Side-chain substitutions in a minibinder for a nickel incorporation protein

The binder covers a mostly helical surface of the hydrogenase/urease nickel incorporation protein, where leucine, isoleucine and tyrosine side chains lie among polar groups. It is a 77-residue minibinder, and the starting design meets this surface chiefly through its third helix. All structures and outcomes here are computed predictions, with none measured at the bench.

Target sequence: MDELLNQIQEYIKAYKELPYGKEVEGTTEILEKSSQTLIKTAHRVVLLENQFIDGMKVKYQGDDEMDGIECPICKYEVARNDDYTEMRPKHCPECGTKLIY

Starting binder sequence: SRRERQRRGIRAFKNFLERLIARLRRDPGTAKEVEQENHNFIEDLVTNIPFLREAFLQVLRIHMKFLKDVFAIIAAA

The predicted pose of the binder on its target:
């Protein structure tokens, strides 16, 4: 994935350096917009993999018993440090992100 | 048959894409219905994300080839 995205970015840059100017401006603009849309979509696919398959590390607000533990995506407080480990949800109740404690 | 398995796979992937698009467009609904649909949605995502990744990689490869071919034409002119 990353190698293809890097190659696409390099071509977007290369198109901008072409000497033809306004003669091909419409064509290069369409290619840039479609390329950026595909790159953005690829980042969304990677995020879905990280979020739901690989899992994402929770964010600890602190080390005290009263401190919360929050989802790294939506910041929903999924647990507190003083909760029993078996009561900690494996997926965020708000957004569904797979949680790694 | 192989063709029948392919047709079932394509239909399942299309159904997954329709659910994904509907999920991305939905405003927050009633919490109870959203909670039940979230569990089903998560199970569908885990099952279908690898297929989505591979399909999208093919789209990126095709797009990359198109960028290379058009660049060569413009640069030669």
């Amino acid at each position: 994935m990353d190698e293809l995205l890097n190659q696409i970015q390099e071509y977007i840059k290369a198109y901008k350096e072409l000497p033809y100017g306004k003669e091909v401006e419409g064509t290069t603009e369409i290619l840039e917009k479609s390329s950026q849309t595909l790159i953005k979509t690829a980042h969304r696919v990677v995020l879905l993999e990280n979020q739901f398959i690989d899992g994402m590390k929770v964010k600890y607000q602190g080390d005290d018993e009263m401190d919360g533990i929050e989802c790294p995506i939506c910041k929903y407080e999924v647990a507190r440090n003083d909760d029993y480990t078996e009561m900690r949800p494996k997926h965020c109740p708000e957004c569904g992100t797979k949680l790694i404690y | 048959s192989r063709r029948e398995r392919q047709r079932r796979g394509i239909r399942a992937f299309k159904n997954f894409l329709e659910r994904l698009i509907a999920r991305l467009r939905r405003d927050p609904g009633t919490a109870k219905e959203v909670e039940q649909e979230n569990h089903n949605f998560i199970e569908d995502l885990v099952t279908n994300i690898p297929f989505l990744r591979e399909a999208f990689l093919q789209v990126l490869r095709i797009h990359m080839k198109f960028l290379k071919d058009v660049f060569a034409i413009i640069a030669a002119a």

Each mutant is made from the best design so far and compared with it. Substitutions are carried forward only where stated.

1. For I42R+K68Q, computed binding to the target is essentially unaltered. Binder Arg42 keeps the isoleucine's contact with target His91 and exchanges Gly96 for Phe52, while binder Gln68 lies against target Tyr11 as the lysine does. Both sites appear to accept a flexible polar side chain.

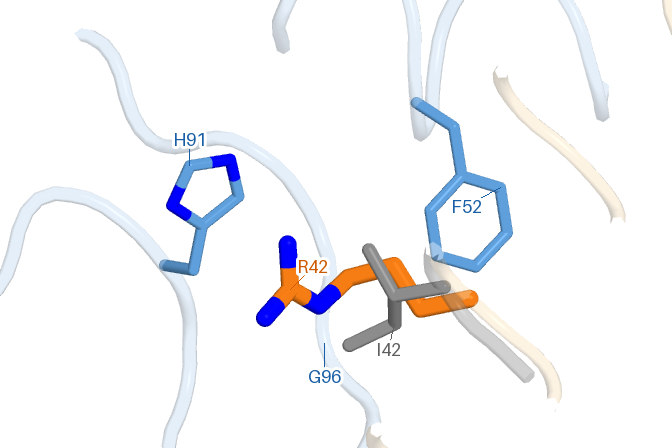
I42R beside target Phe52, His91 and Gly96, with the old side chain gray, the new one orange and target residues blue. The close-ups each come from a single predicted structure, whose polar contacts are dashed; only those that persist from model to model count as bonds in the text.

2. Mutant R53V+L57V brings a large loss of predicted affinity. In the starting binder, Arg53 forms a salt bridge with target Glu49, and both Arg53 and Leu57 touch target Met1. The mutant cannot be placed reliably on the target. Valine is short, uncharged and less suited to a helix, so either substitution could be responsible.

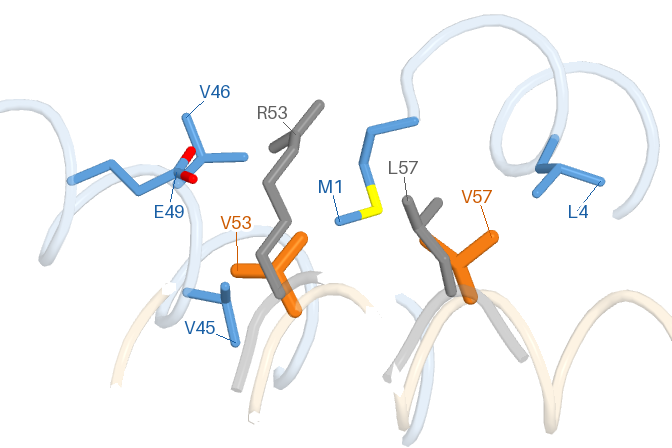
R53V+L57V laid onto the earlier pose, near target Met1, Val45 and Glu49.

3. If L57E+M64I is introduced, binding is predicted to improve greatly. Binder Glu57 keeps the contact with target Met1, adds a hydrogen bond to its backbone and reaches Leu4. Binder Ile64 retains target Gln7 and Ile8 while trading Tyr11 for Leu4. The polar anchor, the more compact hydrophobic side chain or both may explain the gain. This becomes the best design so far, and both substitutions are carried forward.

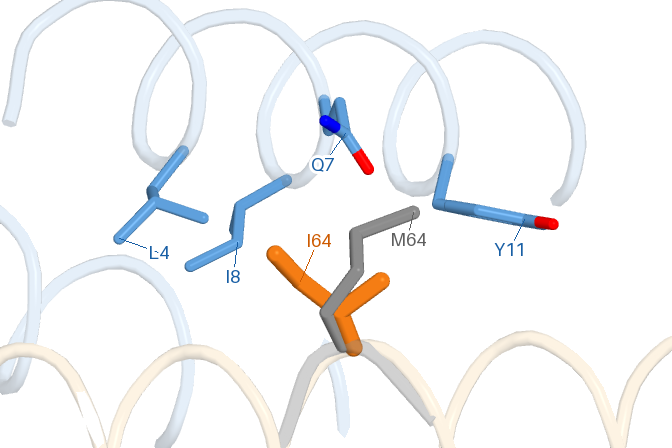
M64I among target Leu4, Gln7, Ile8 and Tyr11.

4. Introduce F56I+F71I and the result is a decline in modelled binding. Binder position 56 exchanges target Leu38 for Val45, and binder residues 67 and 71 both lose their backbone hydrogen bonds with target Tyr15. Isoleucine is still hydrophobic, so the broad aromatic shape probably matters at one site or both.

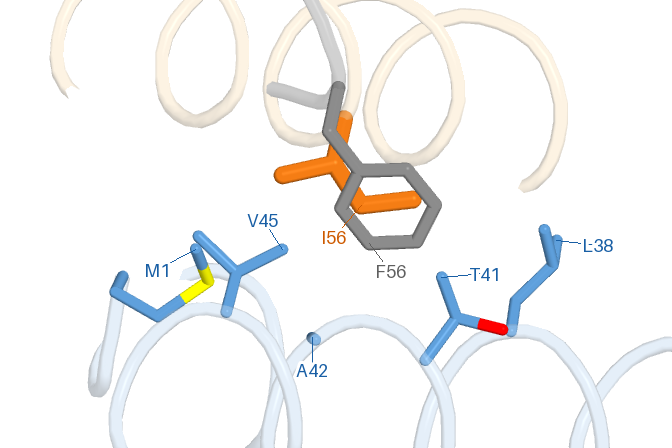
F56I beside target Leu38, Thr41, Ala42 and Val45.

5. Computed binding for F56R+L67F is far weaker, and no dependable bound arrangement emerges. Binder Phe56 normally covers target Leu38, Thr41 and Ala42, while binder Leu67 fits among target Ile8, Tyr11, Tyr15 and Leu31. Arginine would bring charge to a largely nonpolar patch, and phenylalanine may crowd the leucine's site.

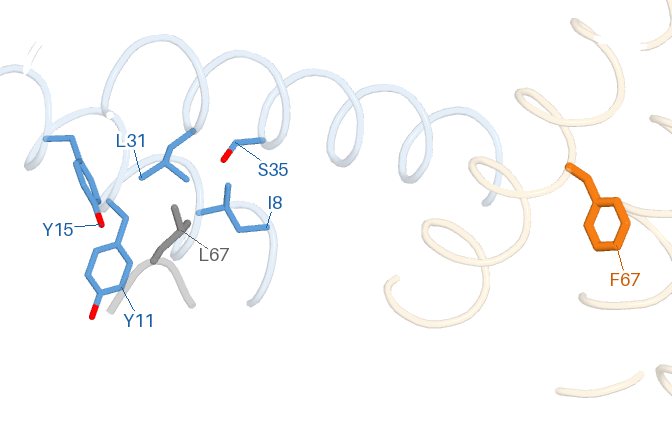
L67F laid onto the earlier pose, among target Ile8, Tyr11, Tyr15 and Leu31.

6. Mutant L60R shows a steep fall in predicted affinity. Binder Leu60, on the third helix, rests against target Leu4 and Leu38. With arginine there, the binder's placement becomes uncertain, probably because a long, charged side chain is costly to bury between leucines.

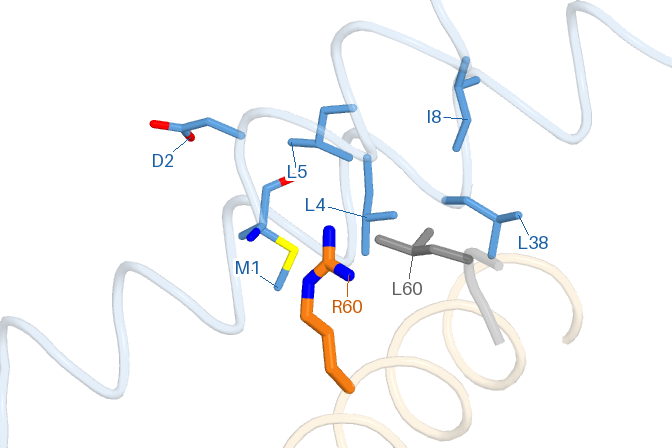
L60R laid onto the earlier pose, near target Leu4, Leu5, Ile8 and Leu38.

7. If the binder receives H63G+V70I, binding is expected to weaken sharply. Binder His63 touches target Ile8, Ser34 and Leu38 and hydrogen-bonds to Ser35, while binder Val70 meets target Tyr15. The mutant yields no trustworthy complex. Glycine removes the side chain and tends to loosen helices, making it the likelier cause, although it is not tested alone.

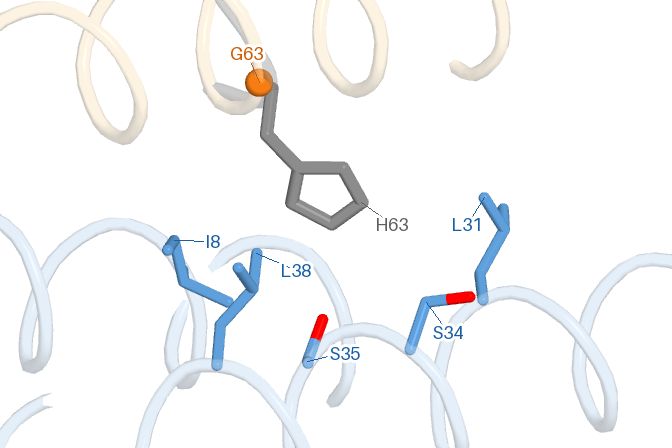
H63G beside target Ile8, Ser34, Ser35 and Leu38.

8. Introduce F16L+P50D and predicted binding declines. Pro50, in a binder loop, touches target Ile53, whereas aspartate finds no lasting partner. Binder position 16, in the first helix, has no consistent target contact with either side chain. The cost may come from losing the proline's packing and rigidity, or from a change within the binder's own fold.

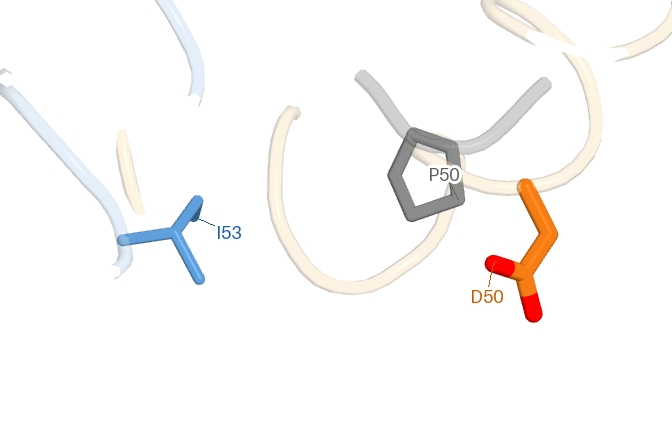
P50D beside target Ile53.

9. For I64E+L67E, computed binding is far weaker, with no well-defined position on the target. Binder Ile64 and Leu67 both contact target Ile8 and between them cover Leu4, Leu31 and nearby tyrosines. Carboxylates here would presumably shed water without finding a positive charge in return.

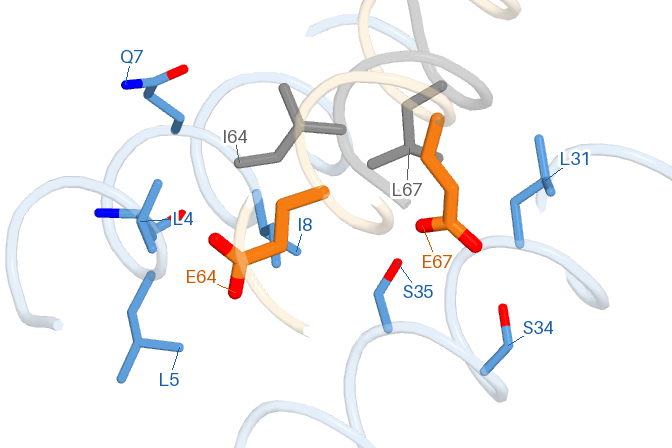
I64E+L67E laid onto the earlier pose, near target Leu4, Gln7, Ile8 and Leu31.

10. Mutant V46L gives a loss of predicted affinity. Val46, on the binder's second helix, sits against target Phe52, but leucine only grazes Phe52 and His91. The binder shifts, parting its Ile49 from target Leu48 and its Arg53 from target Val45. The longer side chain seems to disturb how this region is seated.

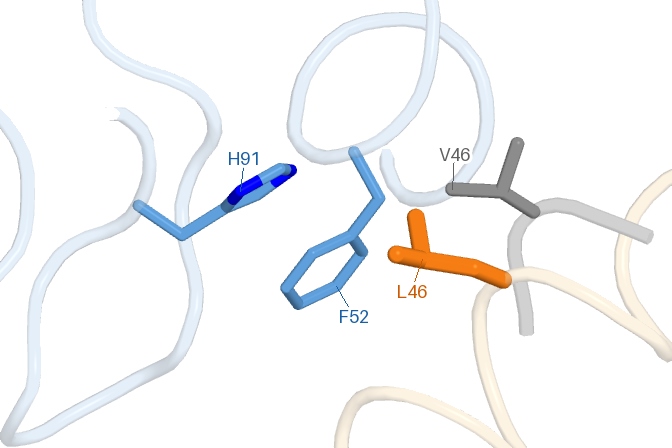
V46L beside target Phe52 and His91.

11. If V70M+F71R is introduced, binding is predicted to weaken greatly. Binder position 70 moves its contact from target Tyr15 to Leu31. Binder Arg71 keeps the backbone hydrogen bond with target Tyr15 and reaches Tyr11, but gives up Ala14 and Leu18. Losing that nonpolar packing is a plausible cause, though the methionine may contribute.

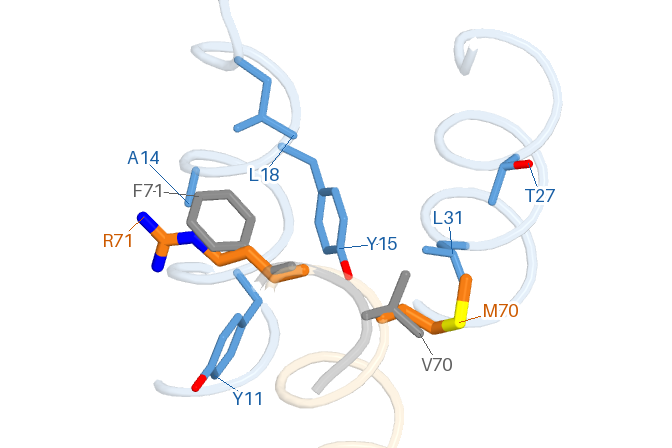
V70M+F71R among target Tyr11, Ala14, Tyr15, Leu18 and Leu31.

12. Introduce R53K and there is no real shift in modelled binding. Binder Lys53 loses the arginine's contact with target Met1 but preserves the contact with Val45 and the salt bridge to Glu49. This suggests that a positive charge with enough reach is the main requirement.

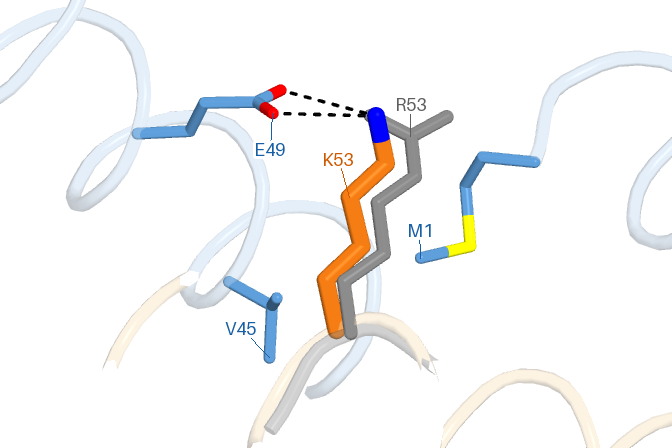
R53K beside target Met1, Val45 and Glu49.

13. Computed binding for K68W is weaker. Binder position 68 lies against target Tyr11 whether it holds lysine or tryptophan, so the contacts do not explain the decline.

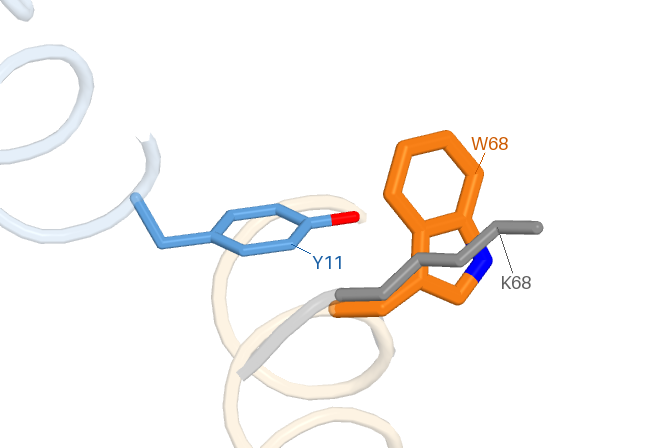
K68W beside target Tyr11.

14. Mutant L67F brings a large loss of predicted affinity and cannot be placed with confidence. This substitution is therefore damaging even without the F56R of mutant 5. The pocket formed by target Ile8, Tyr11, Tyr15 and Leu31 accommodates leucine but apparently lacks room for a rigid ring.

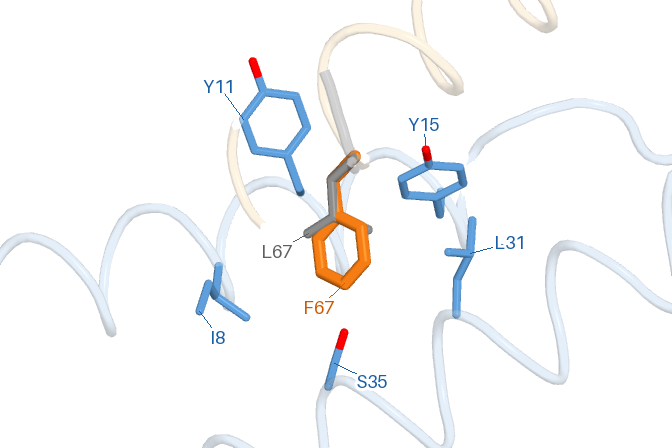
L67F among target Ile8, Tyr11, Tyr15 and Leu31.

15. If V70F is introduced, binding is expected to stay about the same. Binder Phe70 keeps the valine's contact with target Tyr15 and adds Thr27 and Leu31. There seems to be room for a ring here, but additional contacts need not make a better design.

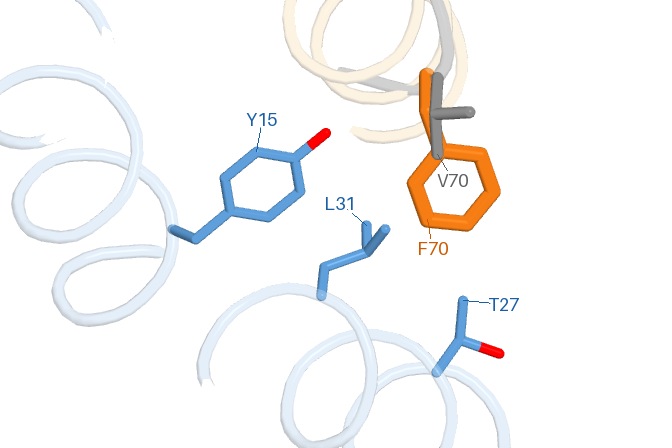
V70F beside target Tyr15, Thr27 and Leu31.

16. Introduce E35A and the result is an improvement in predicted binding. Glu35, on the binder's second helix, has no stable target contact, whereas alanine nestles against target Ile30 and Leu31. The binder shifts: its Lys32 gains a backbone hydrogen bond with target Thr27 and its His39 meets target Lys33, while its Leu45 and Ile49 lose contacts around target Leu48 and Phe52. A small, neutral side chain probably lets the helix approach a hydrophobic patch that disfavors glutamate. E35A is carried forward in the new best design so far.

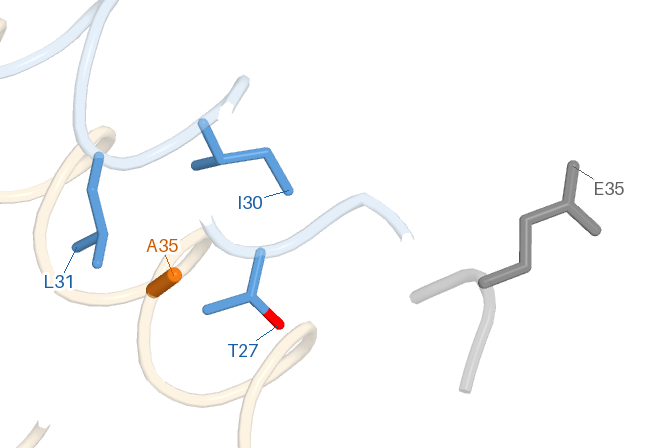
E35A near target Thr27, Ile30 and Leu31, with the old binder laid onto the new pose.

17. For F51Y+L67N, computed binding is about unchanged. Either ring at binder loop position 51 only brushes target Val45. Binder Asn67 loses target Ile8 and Leu31 but stays against Tyr11 and Tyr15, adding a hydrogen bond to the latter. That bond may offset the lost packing, suggesting that a compact, neutral polar residue can serve here.

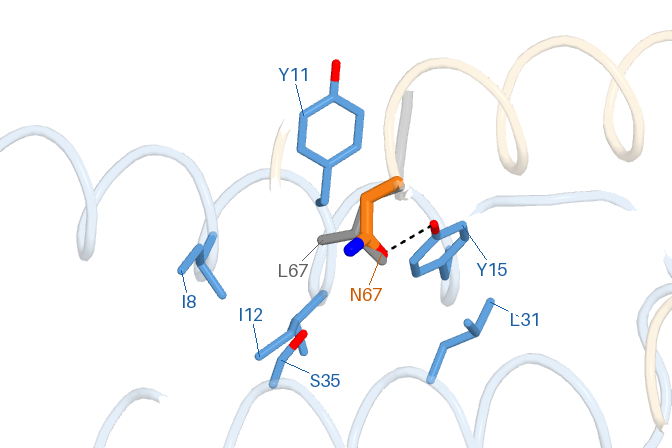
L67N among target Ile8, Tyr11, Tyr15 and Leu31.

18. Mutant L52F leaves predicted affinity roughly level. Leu52, in the binder's loop, makes only glancing contact with target Val45 and Ile53, and phenylalanine merely skims Val45. The position appears too peripheral for added bulk to help.

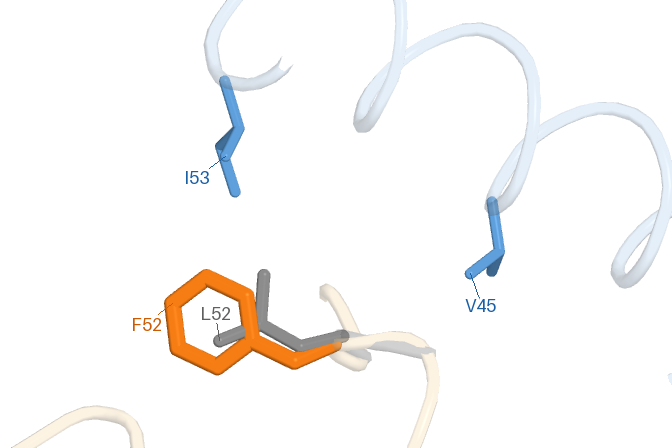
L52F near target Val45 and Ile53.

19. If F66A is introduced, modelled binding remains much the same. Binder Phe66 scarcely reaches target Leu31, and alanine only grazes target Tyr15. Binder Ile42 also loses contact with target Thr37, without evident cost. The ring seems to contribute little in this arrangement.

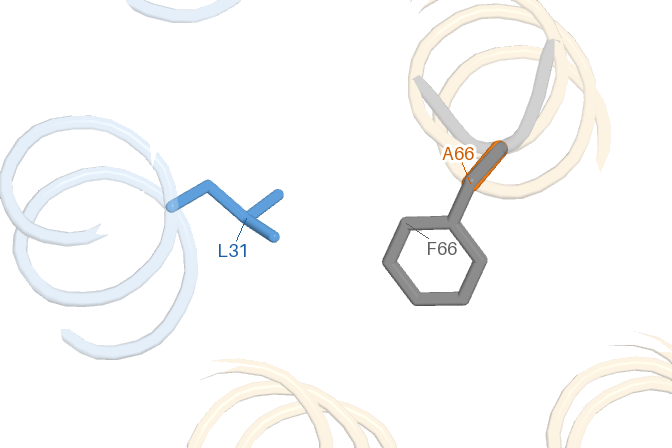
F66A near target Leu31.

The best design overall is mutant 16, which carries E35A+L57E+M64I. It is predicted to bind far better than the starting design, and its interface is modelled with confidence.

Final binder sequence: SRRERQRRGIRAFKNFLERLIARLRRDPGTAKEVAQENHNFIEDLVTNIPFLREAFEQVLRIHIKFLKDVFAIIAAA

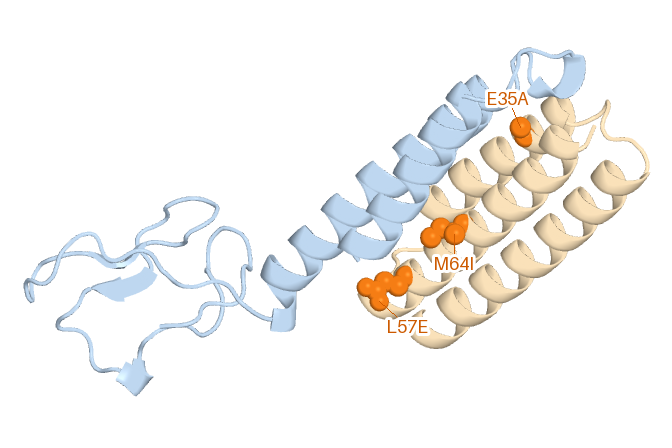
The whole final complex, with the target pale blue, the binder pale orange and side chains that differ from the start shown as orange spheres.

The predictions favor a binder whose third helix lays a well-fitted hydrophobic stripe along the target. Binder Phe56 covers target Leu38, Thr41, Ala42 and Val45, and binder Phe71 covers target Ala14, Tyr15 and Leu18. Between these rings, the binder's aliphatic Leu60, Ile64 and Leu67 fill the surface around target Leu4, Ile8 and Leu31. Polar residues in the favored design have specific partners: a positive side chain at binder position 53 pairs with target Glu49, binder Glu57 with the backbone of target Met1, and binder His63 with target Ser35. On the second helix, a small nonpolar residue at binder position 35 suits target Ile30 and Leu31.

The predictions disfavor charge within the stripe and added bulk at binder positions 46, 67 and 68. Paired substitutions also argue for caution in removing the binder's Pro50, His63 or the rings at 56 and 71. Binder positions 52, 66 and 70 appear more forgiving, although no substitution tried there improves predicted binding.